# A nanobody against an elongation factor G domain

The site on this EFG domain-containing protein from Pseudomonadota posed a problem of mixed chemistry. A binder had to cover a helix bearing small residues and an acidic side chain, while also accommodating the aliphatic residues of the neighbouring strands.

Target sequence: MLEPIAKVEVTTPSESVGDITGHLAGIRGRIAGSDAASGGRVRITAQVPLAELGDYQTTLKSLTGGEGVFTMEFDHYETAPAPVQKELESAFRPAAED

Starting nanobody (VHH): EVQLQASGGGFVQPGGSLRLSCAASGSILSINTVGWFRQAPGKEREFVSAIRTKRRGRSYYADSVKGRFTISRDNSKNTVYLQMNSLRAEDTATYYCAPAELLLYPNNDDYWGQGTQVTVSS

Predicted starting complex, target first:
């Protein structure tokens, strides 16, 4: 069984980096790297199962006090763990391709 | 700078419980988010849990420990705790606490300090 994996780029104030990385790791995200961004911000790149990103905009706003932004795009499919199959059935149509 | 020291490891039988402590050498509030990580021999270090030190606490857990482990903080003691329940053999590892930002730097061992050994064996 395969599940879609998104490439996510999060741009955040530096003081929120720990919240962003901790949250991404908690939703099966694999952090690929980071870059400096304008204004002393940090851009974090990660691969995250699409099933975990249903309300990420709301979560990111909460984690960063409204200042974080992100983009996501489909990256590839990977084999899904058995518990995830139920969630894939409810999210059978990946919505975010931005 | 503020250092984080993990302690409280030990031997425990499967199904048992153990509480780890992460003590800061100064104010834990200087570290925005504290994480627990673990590394078993021959495996890569993996994320376990993290907690925000300021404002309303927010906690994060890896799927493998969700429902069994609880992270908490006591800012007045500059300490973060990891309560580990329903322990399994696969939880055997050296456990480390560190700023969660270190997830950006997986190959830099200079940041990780000493860990505390947890061994789950019958």
């Amino acid at each position: 069984m395969l599940e879609p994996i998104a490439k996510v780029e999060v741009t955040t104030p530096s003081e929120s980096v720990g919240d962003i990385t901790g949250h991404l790791a908690g939703i099966r995200g694999r952090i690929a790297g980071s870059d400096a961004a304008s204004g002393g911000r940090v851009r974090i790149t990660a691969q995250v199962p699409l099933a975990e990103l249903g309300d990420y905009q709301t979560t990111l706003k909460s984690l960063t006090g409204g200042e974080g932004v992100f983009t996501m795009e489909f990256d590839h499919y990977e084999t899904a763990p058995a518990p995830v199959q139920k969630e894939l059935e409810s999210a059978f149509r990946p919505a975010a391709e931005d | 700078e503020v250092q984080l020291q993990a302690s409280g490891g030990g031997f425990v039988q499967p199904g048992g419980s153990l509480r780890l402590s992460c003590a800061a050498s100064g104010s834990i509030l200087s570290i925005n988010t504290v994480g627990w990580f673990r590394q078993a021999p021959g495996k890569e270090r993996e994320f376990v849990s993290a907690i925000r030190t300021k404002r309303r606490g927010r906690s994060y857990y890896a799927d493998s420990v969700k429902g069994r482990f609880t992270i908490s903080r006591d800012n007045s003691k500059n300490t973060v705790y990891l309560q580990m329940n329903s322990l399994r053999a696969e939880d055997t590892a050296t456990y480390y606490c560190a700023p969660a930002e270190l997830l950006l730097y997986p190959n830099n061992d200079d940041y990780w300090g000493q860990g505390t050994q947890v061994t789950v064996s019958s």

Residues were numbered sequentially along each chain, without an antibody numbering scheme. All structures and effects of sequence changes were computed, not measured. Each round placed one or two swaps in the template, the best binder design up to that point.

## CDR2 and CDR3 on either side of the helix

Round 1 paired Arg58Ile with Leu103Tyr, which together were expected to weaken the complex. Arg58 had hydrogen-bonded to target Ser62 and rested against Leu63, whereas Ile58 found no stable partner. Tyr103 kept the leucine's contacts with target Thr21 and Ile31 and added Ala25. Binder Thr33 and Arg52 also loosened around target Asp19. Neither swap could be blamed individually.

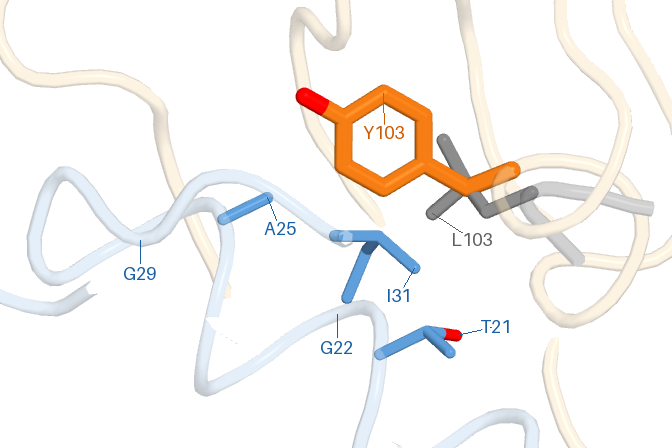
Leu103Tyr near target Thr21, Ala25 and Ile31, with the old side chain gray, the new one orange and target residues blue. The close-ups each come from a single predicted structure, whose polar contacts are dashed; the text goes by what most predictions agree on, which may be fewer bonds.

In round 2, Arg52Asn intensified predicted engagement of the target. A salt bridge to target Asp19 gave way to a hydrogen bond, and binder Leu103 gained contact with target Ala25, although binder Thr33 lost a bond to the Asp19 backbone. The compact amide may have fitted this space better than the long arginine. This variant became the template.

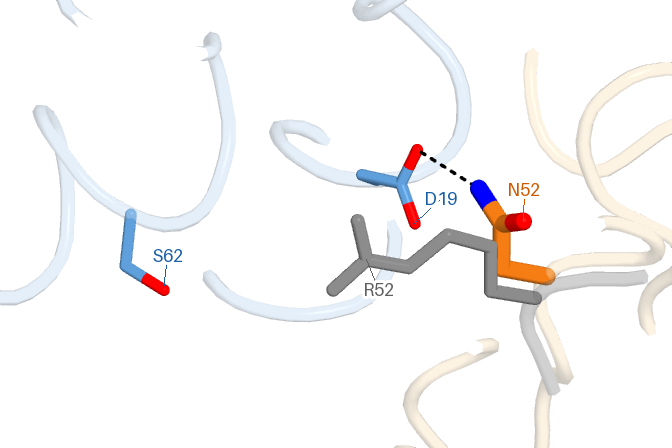
Arg52Asn beside target Asp19 and Ser62.

## CDR1 and the helix surface

Introduced in round 3, Thr33Val left predicted affinity about the same, and the template was retained. Threonine had lain against target Gly18 and hydrogen-bonded to Asp19. Valine, similar in shape but without a hydroxyl, touched both, suggesting that nonpolar contact could substitute for the bond.

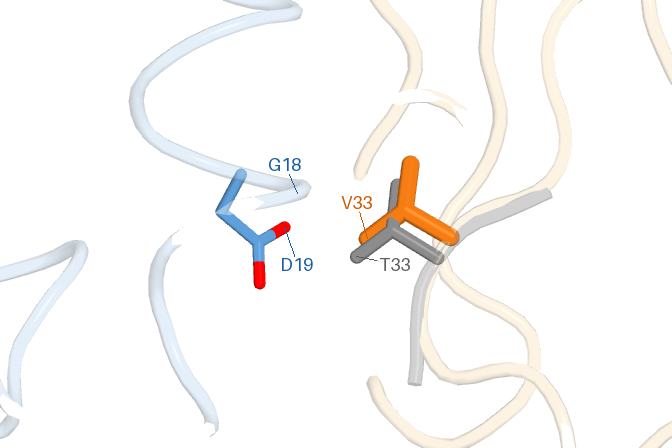
Thr33Val beside target Gly18 and Asp19.

With Thr33Ser in round 4, the modelled grip was far looser. Serine still touched target Gly18 but lost the bond to Asp19 despite keeping a hydroxyl. Since valine had been tolerated, the branched shape probably mattered more than the hydroxyl.

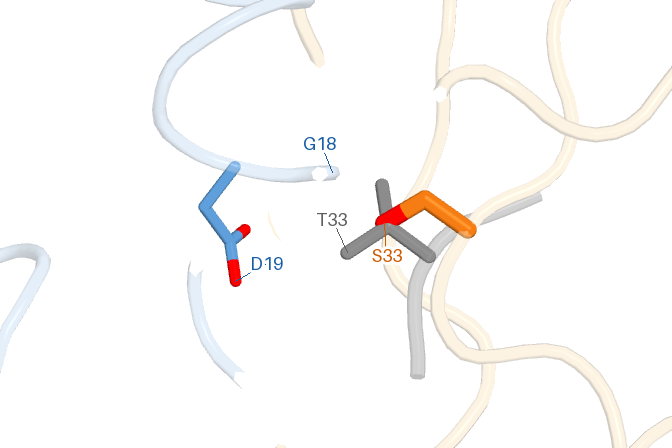
Thr33Ser beside target Gly18 and Asp19.

Round 5 combined Asn32Phe and Leu104Met, and a weaker complex was predicted. Phe32 stayed against target Glu15 but could not reproduce the asparagine's hydrogen bond to its backbone. Met104 kept the leucine's contacts with target Val17, Ser34 and Ile44 but missed Thr21. Either loss could have contributed.

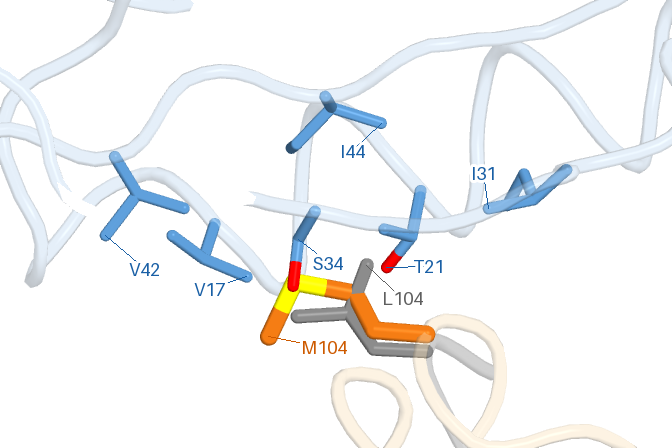
Leu104Met among target Val17, Thr21, Ser34 and Ile44.

## Around target Asp19 and Thr21

Computed engagement waned with Asn52Glu in round 6. The swap replaced a hydrogen-bond donor with a negative charge close to target Asp19, and binder Tyr60 also lost its bond to that residue. Repulsion between the carboxylates was the likely cause.

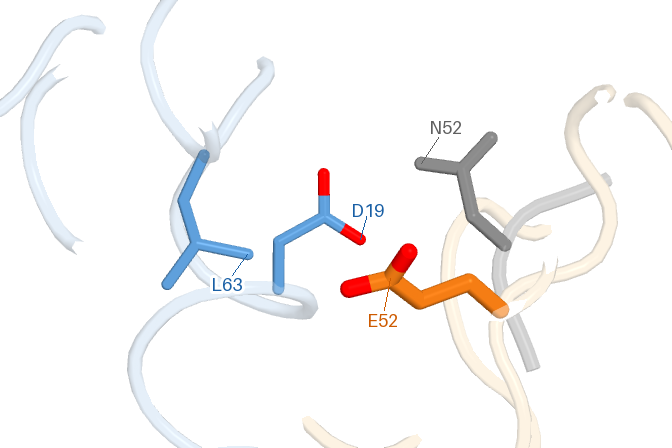
Asn52Glu near target Asp19 and Leu63.

Leu103Phe, in round 7, severely compromised predicted affinity. Leucine had rested on target Thr21 and Ala25, whereas the ring only grazed Ile31. Binder Leu104 also came away from target Val17 and Ile44, suggesting that the bulkier residue disturbed its neighbour's fit.

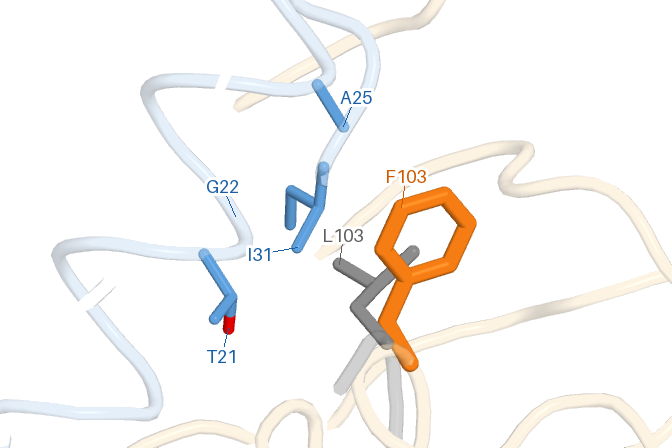
Leu103Phe near target Thr21, Ala25 and Ile31.

In round 8, the Asn52Tyr variant was predicted to hold the target much more loosely. Tyrosine touched target Asp19 without hydrogen-bonding to it, and binder Leu103 lost target Ala25. Binder Thr33 gained contacts with Asp19, but these apparently did not offset the exchange of a small donor for a large ring.

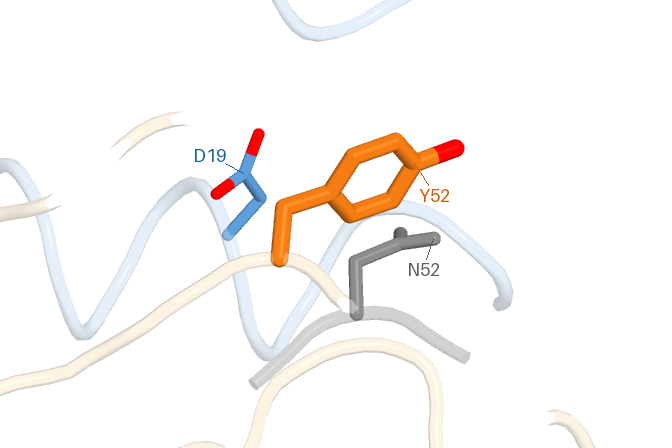
Asn52Tyr beside target Asp19.

## CDR2 and the second helix

Round 9 joined Thr33Val with Arg58Leu, a pair expected to strengthen the complex, and both entered the template. Val33 again traded a hydrogen bond for close contact with target Asp19. Leu58 gave up the arginine's bond to target Ser62 and only brushed Asp19 and Leu63, while binder Arg55 gained a hydrogen bond to the Leu63 backbone. Because Thr33Val alone had been neutral, the gain probably came from Arg58Leu or the combination, perhaps by making room for Arg55.

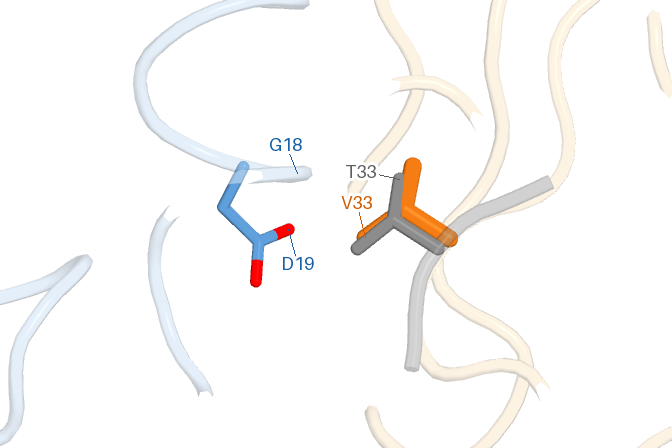
Thr33Val against target Gly18 and Asp19.

With Arg55Ser and Leu104Ile in round 10, predicted engagement fell sharply, and no reliable binding arrangement emerged. In the template, Arg55 had bonded to the backbone of target Ser62 and Leu63, and Leu104 had touched target Val17, Thr21, Ser34 and Ile44. Serine's short reach or isoleucine's different branching could have been responsible.

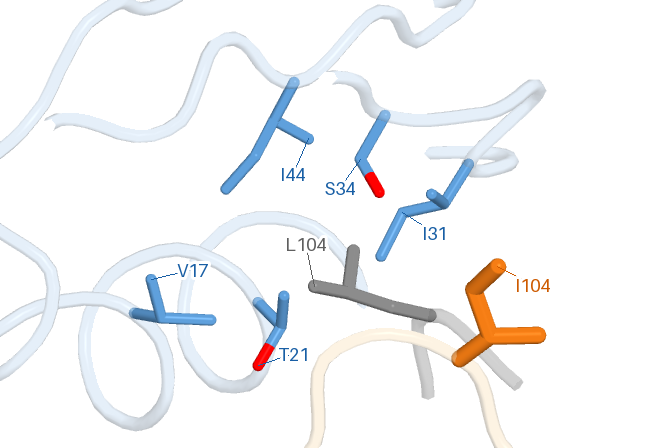
Leu104Ile, laid onto the template's pose, near target Val17, Thr21, Ser34 and Ile44.

Introduced together in round 11, Val33Thr and Asn52Arg gave a much lower predicted affinity. Thr33 recovered its hydrogen bond to target Asp19, and Arg52 its salt bridge, but binder Arg55 lost both backbone bonds to target Ser62 and Leu63. Stronger-looking chemistry at Asp19 thus appeared to carry a cost elsewhere.

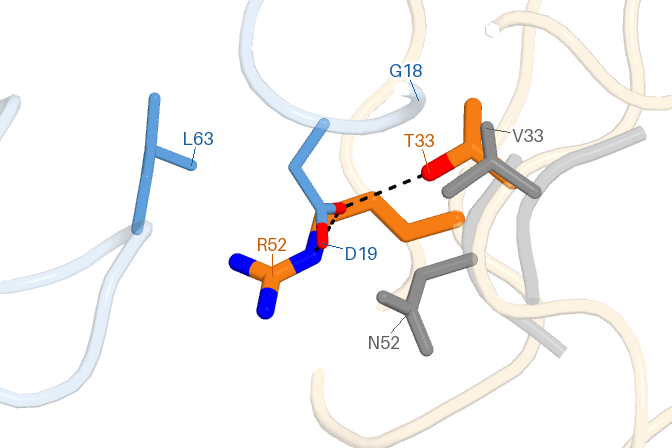
Val33Thr and Asn52Arg near target Gly18, Asp19 and Leu63.

## CDR3 between helix and strands

Round 12 tested Leu103Ile, whose modelled grip was looser than the template's. Isoleucine kept target Thr21 and Ile31 but lost Ala25, and the backbone of binder Ala100 no longer bonded to Thr21. Branching closer to the main chain may have shifted the loop.

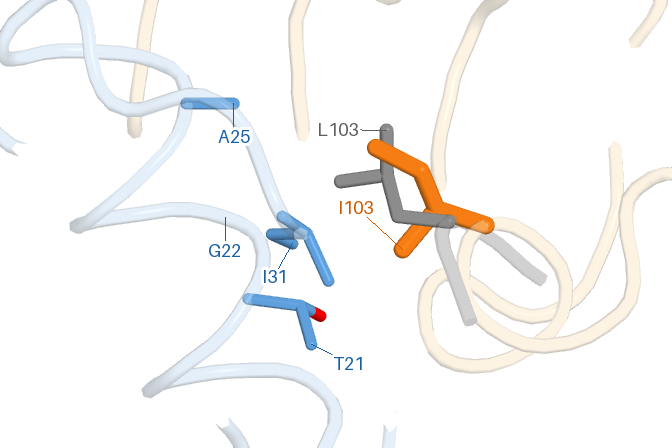
Leu103Ile near target Thr21, Ala25 and Ile31.

The round 13 swaps, Asn52Ser and Leu104Phe, were expected to weaken the complex greatly. The variant had no dependable pose from which to read new contacts. Serine may have been too short to reach target Asp19, or phenylalanine too large for the leucine's place beside target Val17 and Ile44.

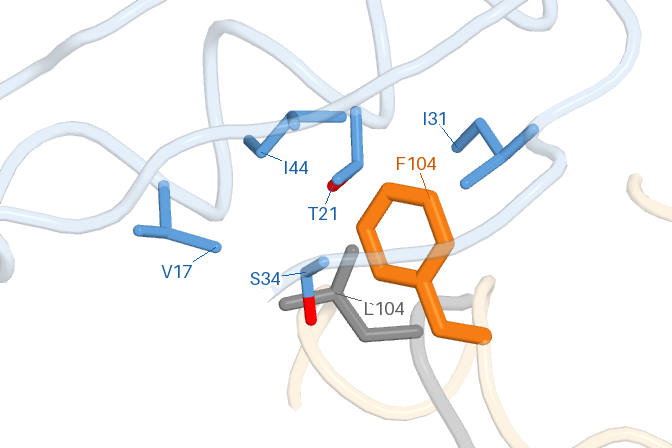
Leu104Phe, laid onto the template's pose, near target Val17, Thr21, Ser34 and Ile44.

In round 14, Asn52Arg with Glu101Asp markedly reduced computed engagement. Asp101 touched target Val17 as the glutamate had, and Arg52 replaced the hydrogen bond to target Asp19 with a salt bridge. As in round 11, binder Arg55 lost both backbone bonds. The recurrence implicated Arg52, although an effect of Asp101 could not be excluded.

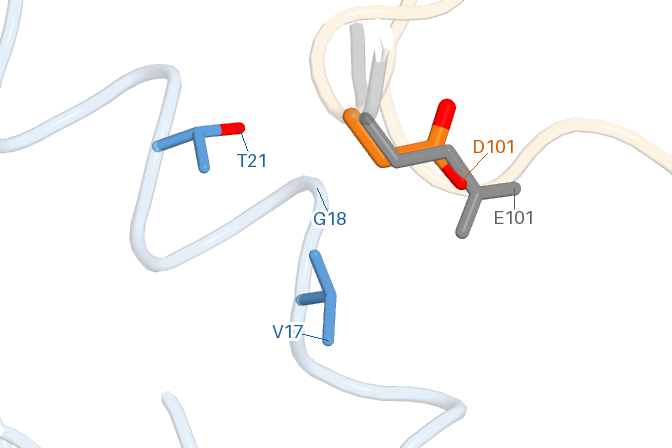
Glu101Asp near target Val17, Gly18 and Thr21.

Placed in the binder in round 15, Leu103Arg lowered predicted affinity drastically, leaving no credible pose. Leucine had covered target Thr21, Ala25 and Ile31, a largely nonpolar patch that presumably suited a long, charged side chain poorly.

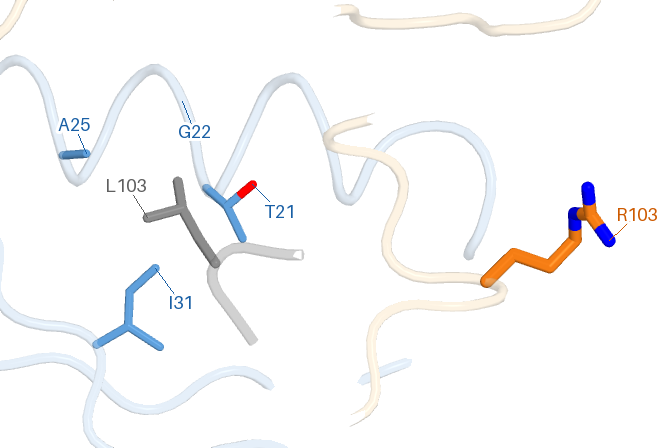
Leu103Arg, laid onto the template's pose, near target Thr21, Ala25 and Ile31.

The variant carrying Leu103Trp and Leu104Phe in round 16 had a far looser predicted hold. Trp103 exchanged target Ala25 and Ile31 for Gly22, while Phe104 exchanged target Val17 and Ile44 for Ile31 and Gly33. Binder Ala100 lost its bond to target Thr21, and binder Phe47 its contact with Gly22. The two rings seemed to displace the loop.

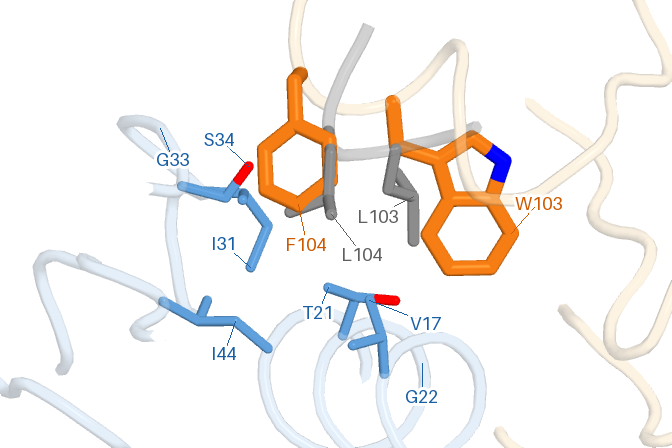
Leu103Trp and Leu104Phe among target Val17, Thr21, Gly22, Ile31 and Ile44.

In round 17, Leu104Tyr was expected to weaken the complex. Tyrosine retained target Thr21 and Ser34 but lost Val17 and Ile44, the leucine's aliphatic partners, suggesting that a flat ring matched this recess less well.

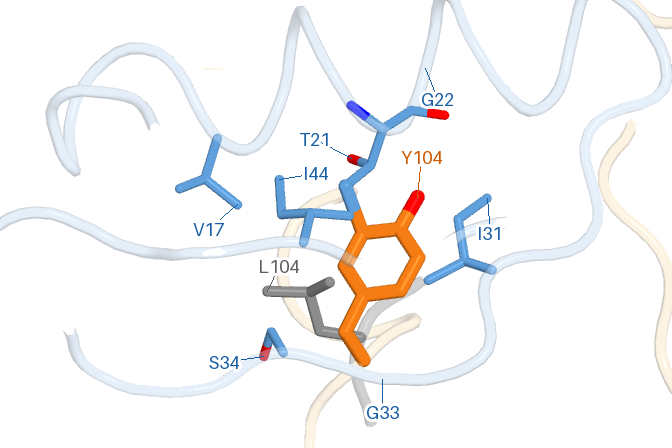
Leu104Tyr near target Val17, Thr21, Ser34 and Ile44.

## What the predictions favor at this site

The best design was the round 9 template, carrying Thr33Val, Arg52Asn and Arg58Leu. Its interface was modelled with confidence, and its predicted binding was far better than that of the starting nanobody.

Final sequence: EVQLQASGGGFVQPGGSLRLSCAASGSILSINVVGWFRQAPGKEREFVSAINTKRRGLSYYADSVKGRFTISRDNSKNTVYLQMNSLRAEDTATYYCAPAELLLYPNNDDYWGQGTQVTVSS

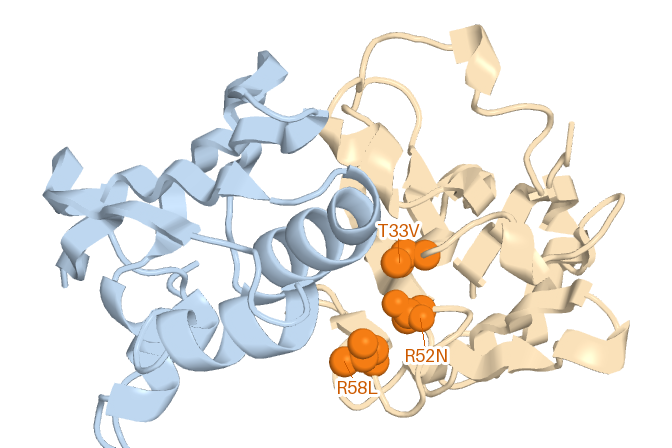
The whole final complex, with the target pale blue, the binder pale orange and the side chains that differ from the start shown as orange spheres.

Around target Gly18 and Asp19, the predictions favored a branched valine or threonine at binder position 33 and a compact, neutral donor, asparagine, at 52. Binder Tyr60 also bonded to Asp19 and, with Phe47, covered the helix, though neither was varied. Hydrogen bonds to the target backbone came from binder Asn32, Arg55 and Lys66, and leucine at 58 accompanied the Arg55 bonds while contributing little contact itself.

In CDR3, the predictions favored leucine at both 103 and 104, the first against target Thr21, Ala25 and Ile31 and the second reaching Val17, Ser34 and Ile44, with the binder's Ala100 backbone bonded to Thr21. They disfavored serine at 33, charged or bulky residues at 52, aromatic rings at either leucine, and arginine or isoleucine at 103. Overall, close fit of modestly sized side chains appeared to matter more than added bulk or a salt bridge.